The target is the putative enoyl-CoA hydratase 1 of Gordonia insulae.

Target sequence: MRHYGIVRQEKSLVPPLLVAGRARAAGRISAAEGLWAVSGVRVFEDLDDLVSSVGVVLGPTPWRRIDAQAIAGFASAVAPAQRFTRVVGHEYDLVSPDFLLSLIPGFVAQMRRIRGMRSGVNYGVDRVVYPSVVHVGDRVRARSTLAAVDWTGPASVALVASTDVEVCSDDEATTDGCRVALRGNLLSRIYC

Starting minibinder: MEKMKTYVVDITSNGKKPKMEVEVPADIDDEEAQRKAGILAAESFKASGLDMENAKIEVSVKD

In silico complex, binder last:
């Protein structure tokens, strides 16, 4: 039985799309098939395209494993803040919230590209919370929704991306077992 | 080190022409890579509310 109802699929009218049409009938992209993960970057052709795309879902990004070397490198760059994180209880293998936040620019680059962009500014973040802890060795990925895109000038916009960073441990192979590690709004200014 | 190959997925539906670029490891068979790219893009656009029943999906290699 399929999801919430029976949906009959029709083939695409373009021959190369028979692969996609056939896949709609036969399969889905699974976490197991993501061993050499396929990632998609949404391409917005210009600011008008971006403004008309409020509500668009971006990602999820490929899973990224958080390894000890990355944590050590971050700690080396930002001590002593990282030292405080390490000394609390059984947090010796914990990934700091600040490290998670530092991954965001990389995740954004994996989710979208805006043609004609001269510059993008990380203007701020809003109401960032960390509902679940992350341990070294866990996998993380990001997903965003374009919550708002507003003109700020003839060639510039303010962009709000409602964003989750998900975390899944090595023992949890399905997306149903994943938790939200970071939730917040990413505030950007895009100039073309 | 790890070489990647980029596929461009162009979808046309109800006058909209969304586009996605999908990176796949270069050692994956082209037919398999195009299939995965098309599926990933279609699922993403469906999640964004695009009508996929009558969509035209075209996958090509980005040099």
């Amino acid at each position: 039985m399929r999801h919430y109802g029976i949906v009959r699929q029709e083939k695409s009218l373009v021959p190369p799309l028979l692969v996609a049409g056939r896949a709609r009938a036969a399969g889905r992209i699974s976490a197991a098939e993501g061993l050499w993960a396929v990632s998609g970057v949404r391409v917005f052709e210009d600011l008008d395209d971006l403004v008309s795309s409020v509500g668009v879902v971006l990602g999820p990004t490929p899973w990224r494993r958080i390894d000890a070397q990355a944590i050590a490198g971050f700690a080396s760059a930002v001590a002593p803040a990282q030292r405080f994180t390490r000394v609390v209880g059984h947090e010796y293998d914990l990934v700091s919230p600040d490290f998670l936040l530092s991954l965001i620019p990389g995740f954004v680059a994996q989710m979208r590209r805006i043609r004609g962009m001269r510059s993008g500014v990380n203007y701020g973040v809003d109401r960032v919370v960390y509902p679940s802890v992350v341990h070294v060795g866990d996998r993380v990925r990001a997903r965003s929704t374009l919550a708002a895109v507003d003109w700020t000038g003839p060639a510039s916009v303010a962009l709000v991306a409602s964003t989750d960073v998900e975390v899944c441990s090595d023992d949890e192979a399905t997306t149903d077992g994943c938790r939200v590690a970071l939730r917040g709004n990413l505030l950007s200014r895009i100039y073309c | 080190m790890e070489k990647m190959k980029t596929y461009v997925v162009d979808i046309t539906s109800n006058g909209k022409k969304p586009k996605m670029e999908v990176e796949v490891p270069a050692d994956i068979d082209d037919e398999e890579a195009q299939r995965k790219a098309g599926i990933l893009a279609a699922e993403s656009f469906k999640a964004s509310g695009l009508d996929m029943e009558n969509a035209k999906i075209e996958v090509s290699v980005k040099d």

All structures and effects on binding described here are computed predictions, with nothing measured.

Our first trial is E53L, replacing a binder loop glutamate that has no steady contact with the target. Predicted affinity is essentially unchanged. The leucine finds no partner either, and although the pose shifts, the starting design remains the running best.

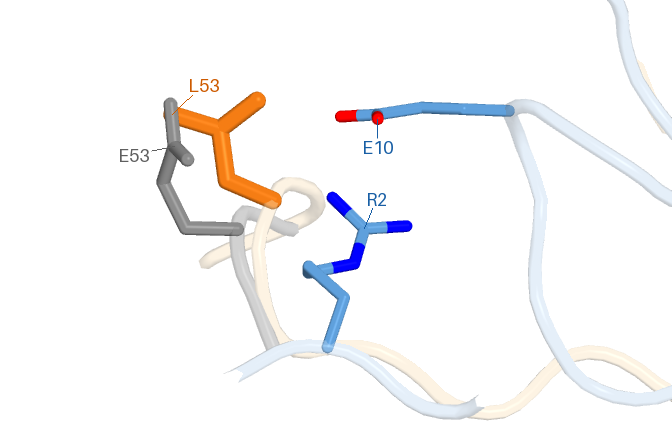
E53L near target Arg2 and Glu10, with the old binder laid onto the new pose, the old side chain gray, the new one orange and target residues blue. Here and below, any dashes link polar atoms that lie close in one sampled model; the text follows the consensus of the predictions, so the two can differ.

Next comes S48D. Ser48, in the binder's helix, rests against target Val56 and hydrogen-bonds to the backbone of Val57. The replacement is predicted to be tolerated, without a gain, and is not kept. Aspartate preserves those contacts and adds a salt bridge to target Arg42, so an extra charge pair is not automatically a benefit.

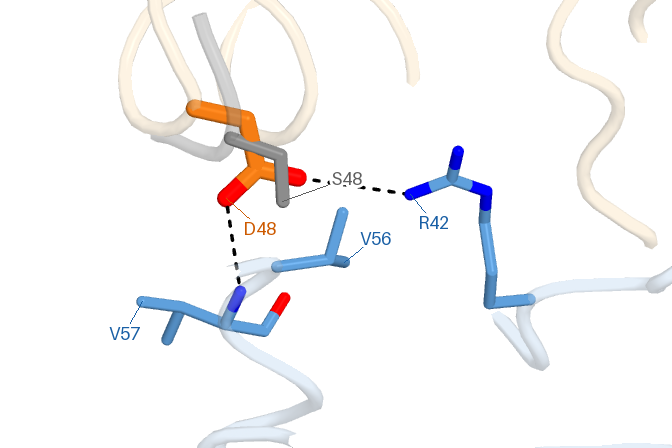
S48D with target Arg42, Val56 and Val57.

K19R takes us to the binder's second strand. Lys19 pairs backbone to backbone with target Val43, lies against Val43 and Glu45, and sits near the like charge of Arg115. The variant scores level with the running best and is set aside. Arginine loses the Glu45 contact but retains the backbone pairing and positive charge, which may be why little changes.

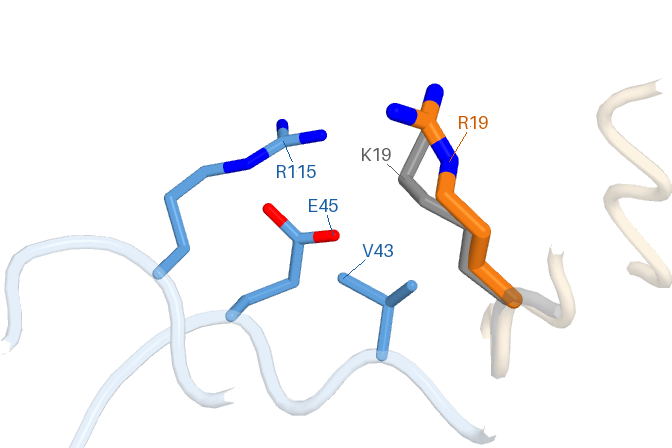
K19R with target Val43, Glu45 and Arg115, the old binder laid onto the new pose.

N54R replaces a binder loop asparagine with no lasting hold on the target. There is no appreciable predicted gain or loss. Arginine makes no steady contact either, and we stay with the starting design.

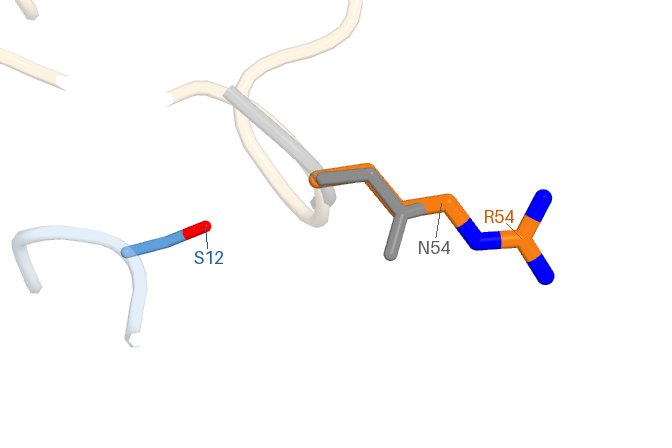
N54R near target Ser12, the old binder laid onto the new pose.

Now consider L40Y, in the binder's helix, where leucine packs against target Ile29, Val38 and Ser39. Predicted affinity rises, and this becomes the running best. Tyrosine lies against target Val38, Ser39 and Gly40. As the pose shifts, binder Ile39 reaches target Leu18, while binder Pro25, Ile28 and Lys36 leave target Trp36. The broad ring plausibly covers this stretch of small target residues better than leucine does.

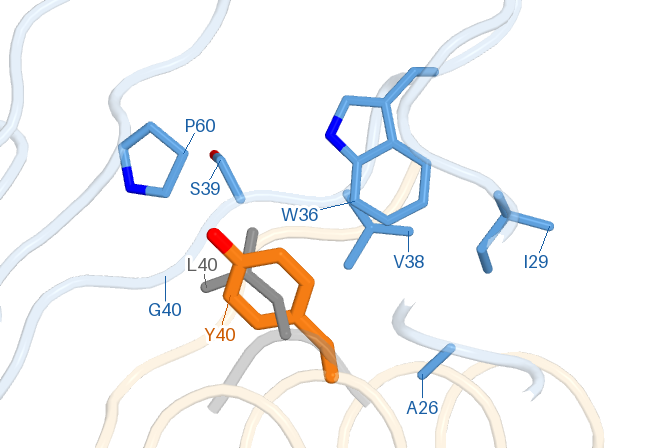
L40Y with target Ala26, Ile29, Trp36, Val38, Ser39, Gly40 and Pro60.

The next trial combines F45D and E53K. Binder Phe45, in the helix, leans on target Arg42, while the loop residue Glu53 only grazes target Val19. The result is a large predicted gain, and both replacements are carried forward. Asp45 forms a salt bridge with target Arg42, and Lys53 has no steady partner. Binder Met20 now packs against that arginine too, and Ser44 hydrogen-bonds to it, though Ile39 loses target Leu18. This network around Arg42 is an attractive explanation, but neither replacement is tested alone, so the credit belongs to the pair.

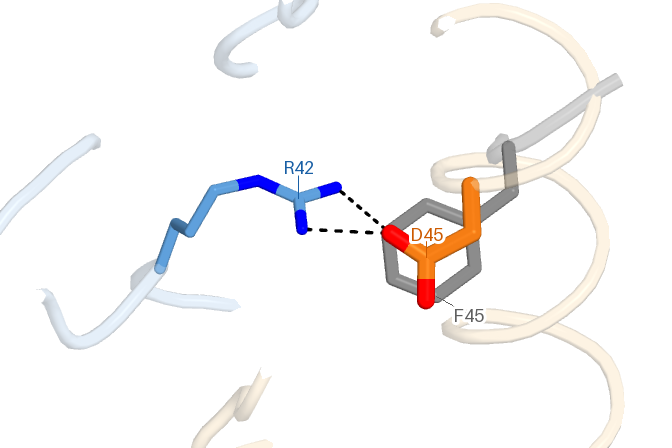
F45D with target Arg42.

With M20Q we return to the binder's second strand, where methionine lies against target Gly40 and Arg42. The variant scores far below the running best and is dropped. Glutamine touches Arg42 and even hydrogen-bonds to it, but the Gly40 contact is gone and the binder sits differently. A polar amide seems a poor substitute for methionine's flexible, nonpolar packing.

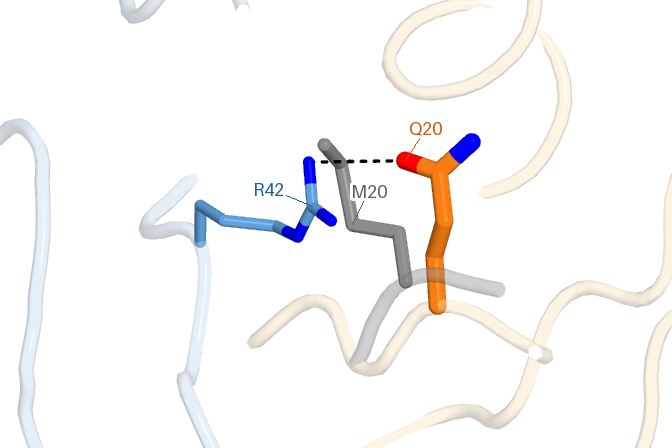
M20Q with target Arg42, the old binder laid onto the new pose.

K19F and V24A come together on the same strand. Binder Lys19 pairs with the backbone of target Val43 and touches Val43 and Glu45, while binder Val24 packs against target Val38. The combination is predicted to be severely damaging and is discarded. The binder can no longer be placed reliably. Losing a positive charge beside Glu45, or nonpolar bulk beside Val38, could each matter, and we cannot separate them.

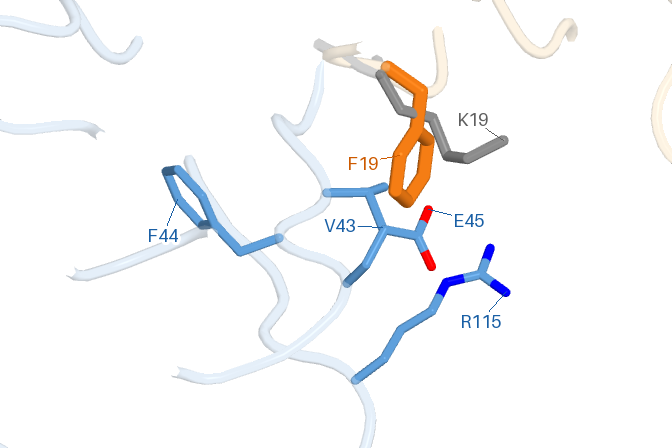
K19F with target Val43, Phe44, Glu45 and Arg115, the variant laid onto the earlier design's pose.

Y40S replaces the binder tyrosine that covers target Val38, Ser39 and Gly40 and, at this stage, hydrogen-bonds to the Gly40 backbone. Predicted affinity falls sharply, so tyrosine stays. No dependable pose emerges. Serine has a hydroxyl too, but presumably lacks the reach and surface to do the ring's job.

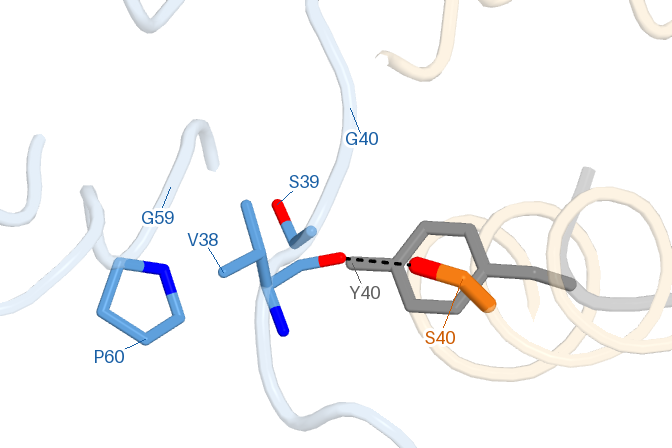
Y40S with target Val38, Ser39, Gly40, Gly59 and Pro60.

Further along the binder's helix is A47E, where alanine touches target Val57. This one is predicted to be advantageous and gives us a new running best. Glutamate keeps the Val57 contact and reaches target Arg143 with a salt bridge, so its length and charge probably both help. In the shifted pose, binder Tyr40 loses its hydrogen bond to target Gly40, suggesting that this bond is dispensable.

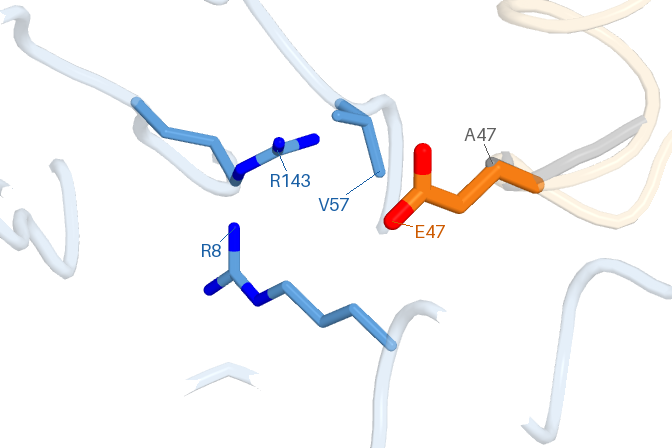
A47E with target Arg8, Val57 and Arg143, the old binder laid onto the new pose.

E43Q removes the charge from a glutamate in the binder's helix that has no steady target contact. We see a large predicted loss, and the replacement is rejected. Glutamine has no steady contact either; the pose shifts, and binder Lys36 now meets target Leu35. These contacts do not explain the loss.

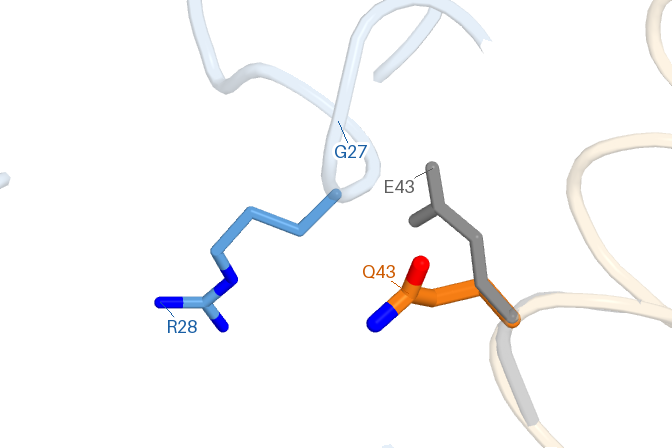
E43Q near target Gly27 and Arg28, the old binder laid onto the new pose.

K3D reverses a charge near the binder's N-terminus, where the lysine does not engage the target. The variant scores about even with the running best, which stands. Aspartate is likewise without a partner, consistent with a position outside the interface.

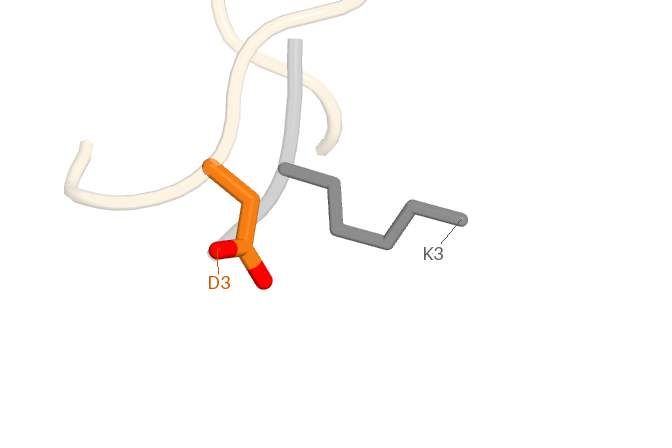
K3D, with no target residue close enough to be drawn.

Then we have E23N, in the binder's second strand, where glutamate pairs through its backbone with target Ser39. The variant scores above the running best and takes its place. Asparagine makes the same backbone hydrogen bond in a shifted pose. A shorter, neutral side chain may suit the site, but the contacts offer no explanation for the gain.

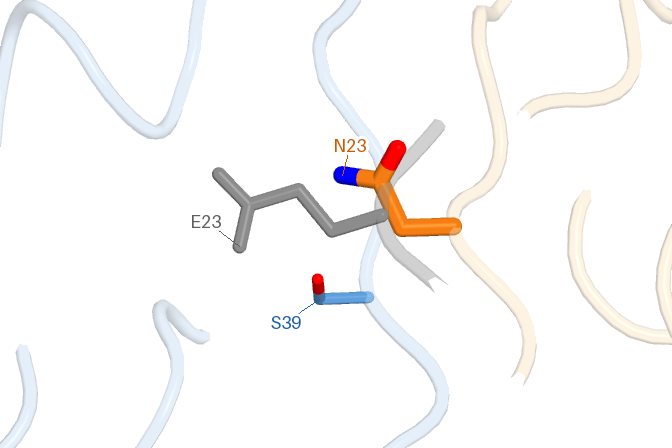
E23N with target Ser39.

Y40N revisits the binder's tyrosine, which now rests on target Val38 and Ser39. The predicted loss is large, and the replacement is not kept. As with serine, the binder has no reliable placement. A small polar side chain apparently cannot supply the packing that tyrosine, or even the original leucine, provides.

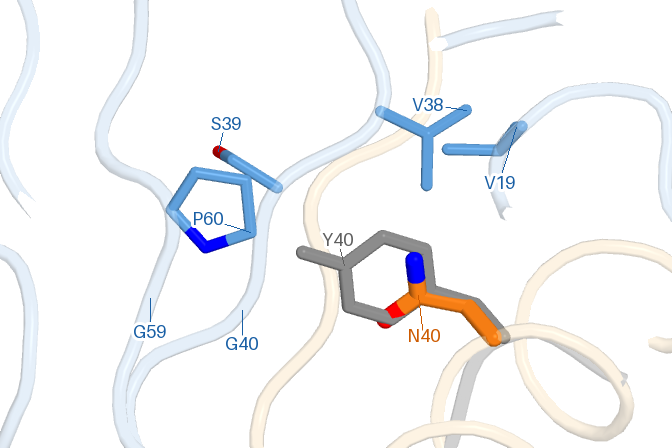
Y40N with target Val19, Val38, Ser39, Gly40, Gly59 and Pro60, the variant laid onto the earlier design's pose.

E2D shortens a glutamate near the binder's N-terminus that has no steady target partner. Predicted affinity holds about constant, and the running best is unchanged. Aspartate keeps the charge and also stays unengaged.

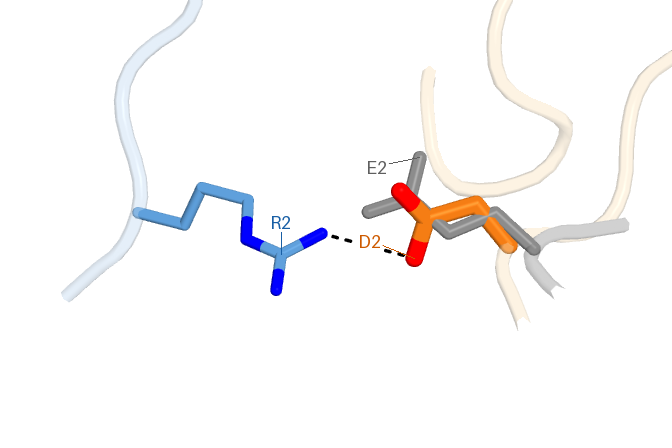
E2D near target Arg2, the old binder laid onto the new pose.

E2I swaps that same unengaged binder glutamate for a nonpolar residue. It is predicted to be tolerated, but brings no gain and is left behind. Isoleucine makes no lasting contact, and binder Pro25 slips away from target Ala37. Position 2 seems largely indifferent to the chemistry tried.

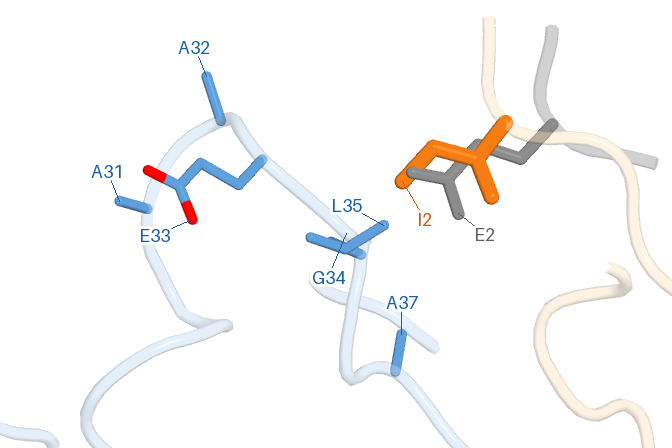
E2I near target Ala31, Ala32, Glu33, Gly34, Leu35 and Ala37.

I11Y is paired with Y40A. Ile11, in the binder's first strand, has no steady target contact, whereas binder Tyr40 packs against target Val38 and Ser39. Predicted affinity falls steeply, and neither replacement is kept. The pose becomes too uncertain to read contacts from. Removing the ring is the likely cause, given the serine and asparagine results, though I11Y may contribute.

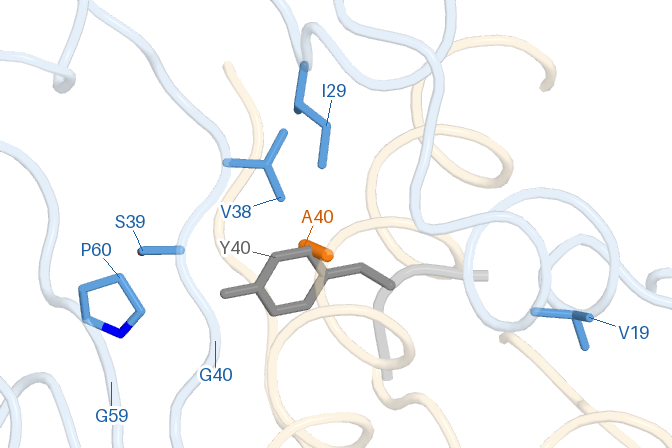
Y40A with target Val19, Ile29, Val38, Ser39, Gly40, Gly59 and Pro60.

The best design overall therefore carries E23N, L40Y, F45D, A47E and E53K. It scores far above the start, and its interface is predicted with confidence.

Final sequence: MEKMKTYVVDITSNGKKPKMEVNVPADIDDEEAQRKAGIYAAESDKESGLDMKNAKIEVSVKD

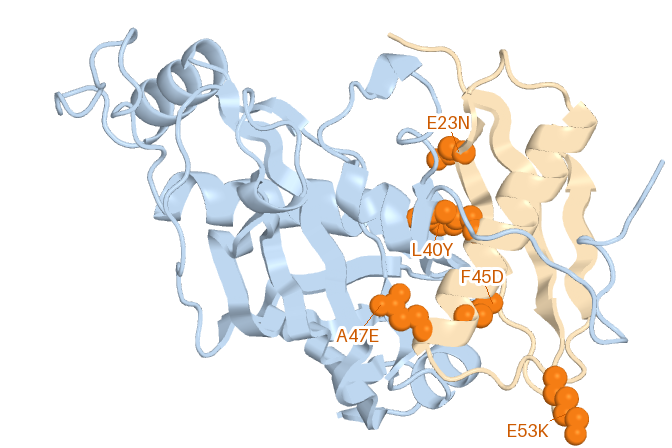
The whole final complex, with the target pale blue, the binder pale orange and side chains that differ from the start as orange spheres.

So what does this target want? The predictions favor a binder strand running alongside the target's own, with binder positions 19, 21 and 23 making backbone hydrogen bonds to target Val43, Val41 and Ser39. In the final model, binder Lys19 and Glu21 also form salt bridges with target Glu45 and Arg113, respectively. Position 20 prefers nonpolar methionine to glutamine against target Gly40 and Arg42, and position 23 prefers asparagine to glutamate.

On the binder's helix, the predictions favor a large side chain at position 40, with tyrosine the best of those tried, over target Val38 and Ser39. Binder Ser44 and Asp45 engage target Arg42, although Asp45 is only tested alongside Lys53. Binder Glu47 and Ser48 cover the target's Val56 and Val57 patch. Glutamate is favored over alanine at 47, though its bridge to target Arg143 is not seen in the final model.

The things to avoid, by these predictions, are small polar residues at binder position 40, glutamine at 20 or 43, and the pairings of K19F with V24A and I11Y with Y40A. The single replacements tried at binder loop positions 2, 3, 53 and 54 offer no predicted advantage.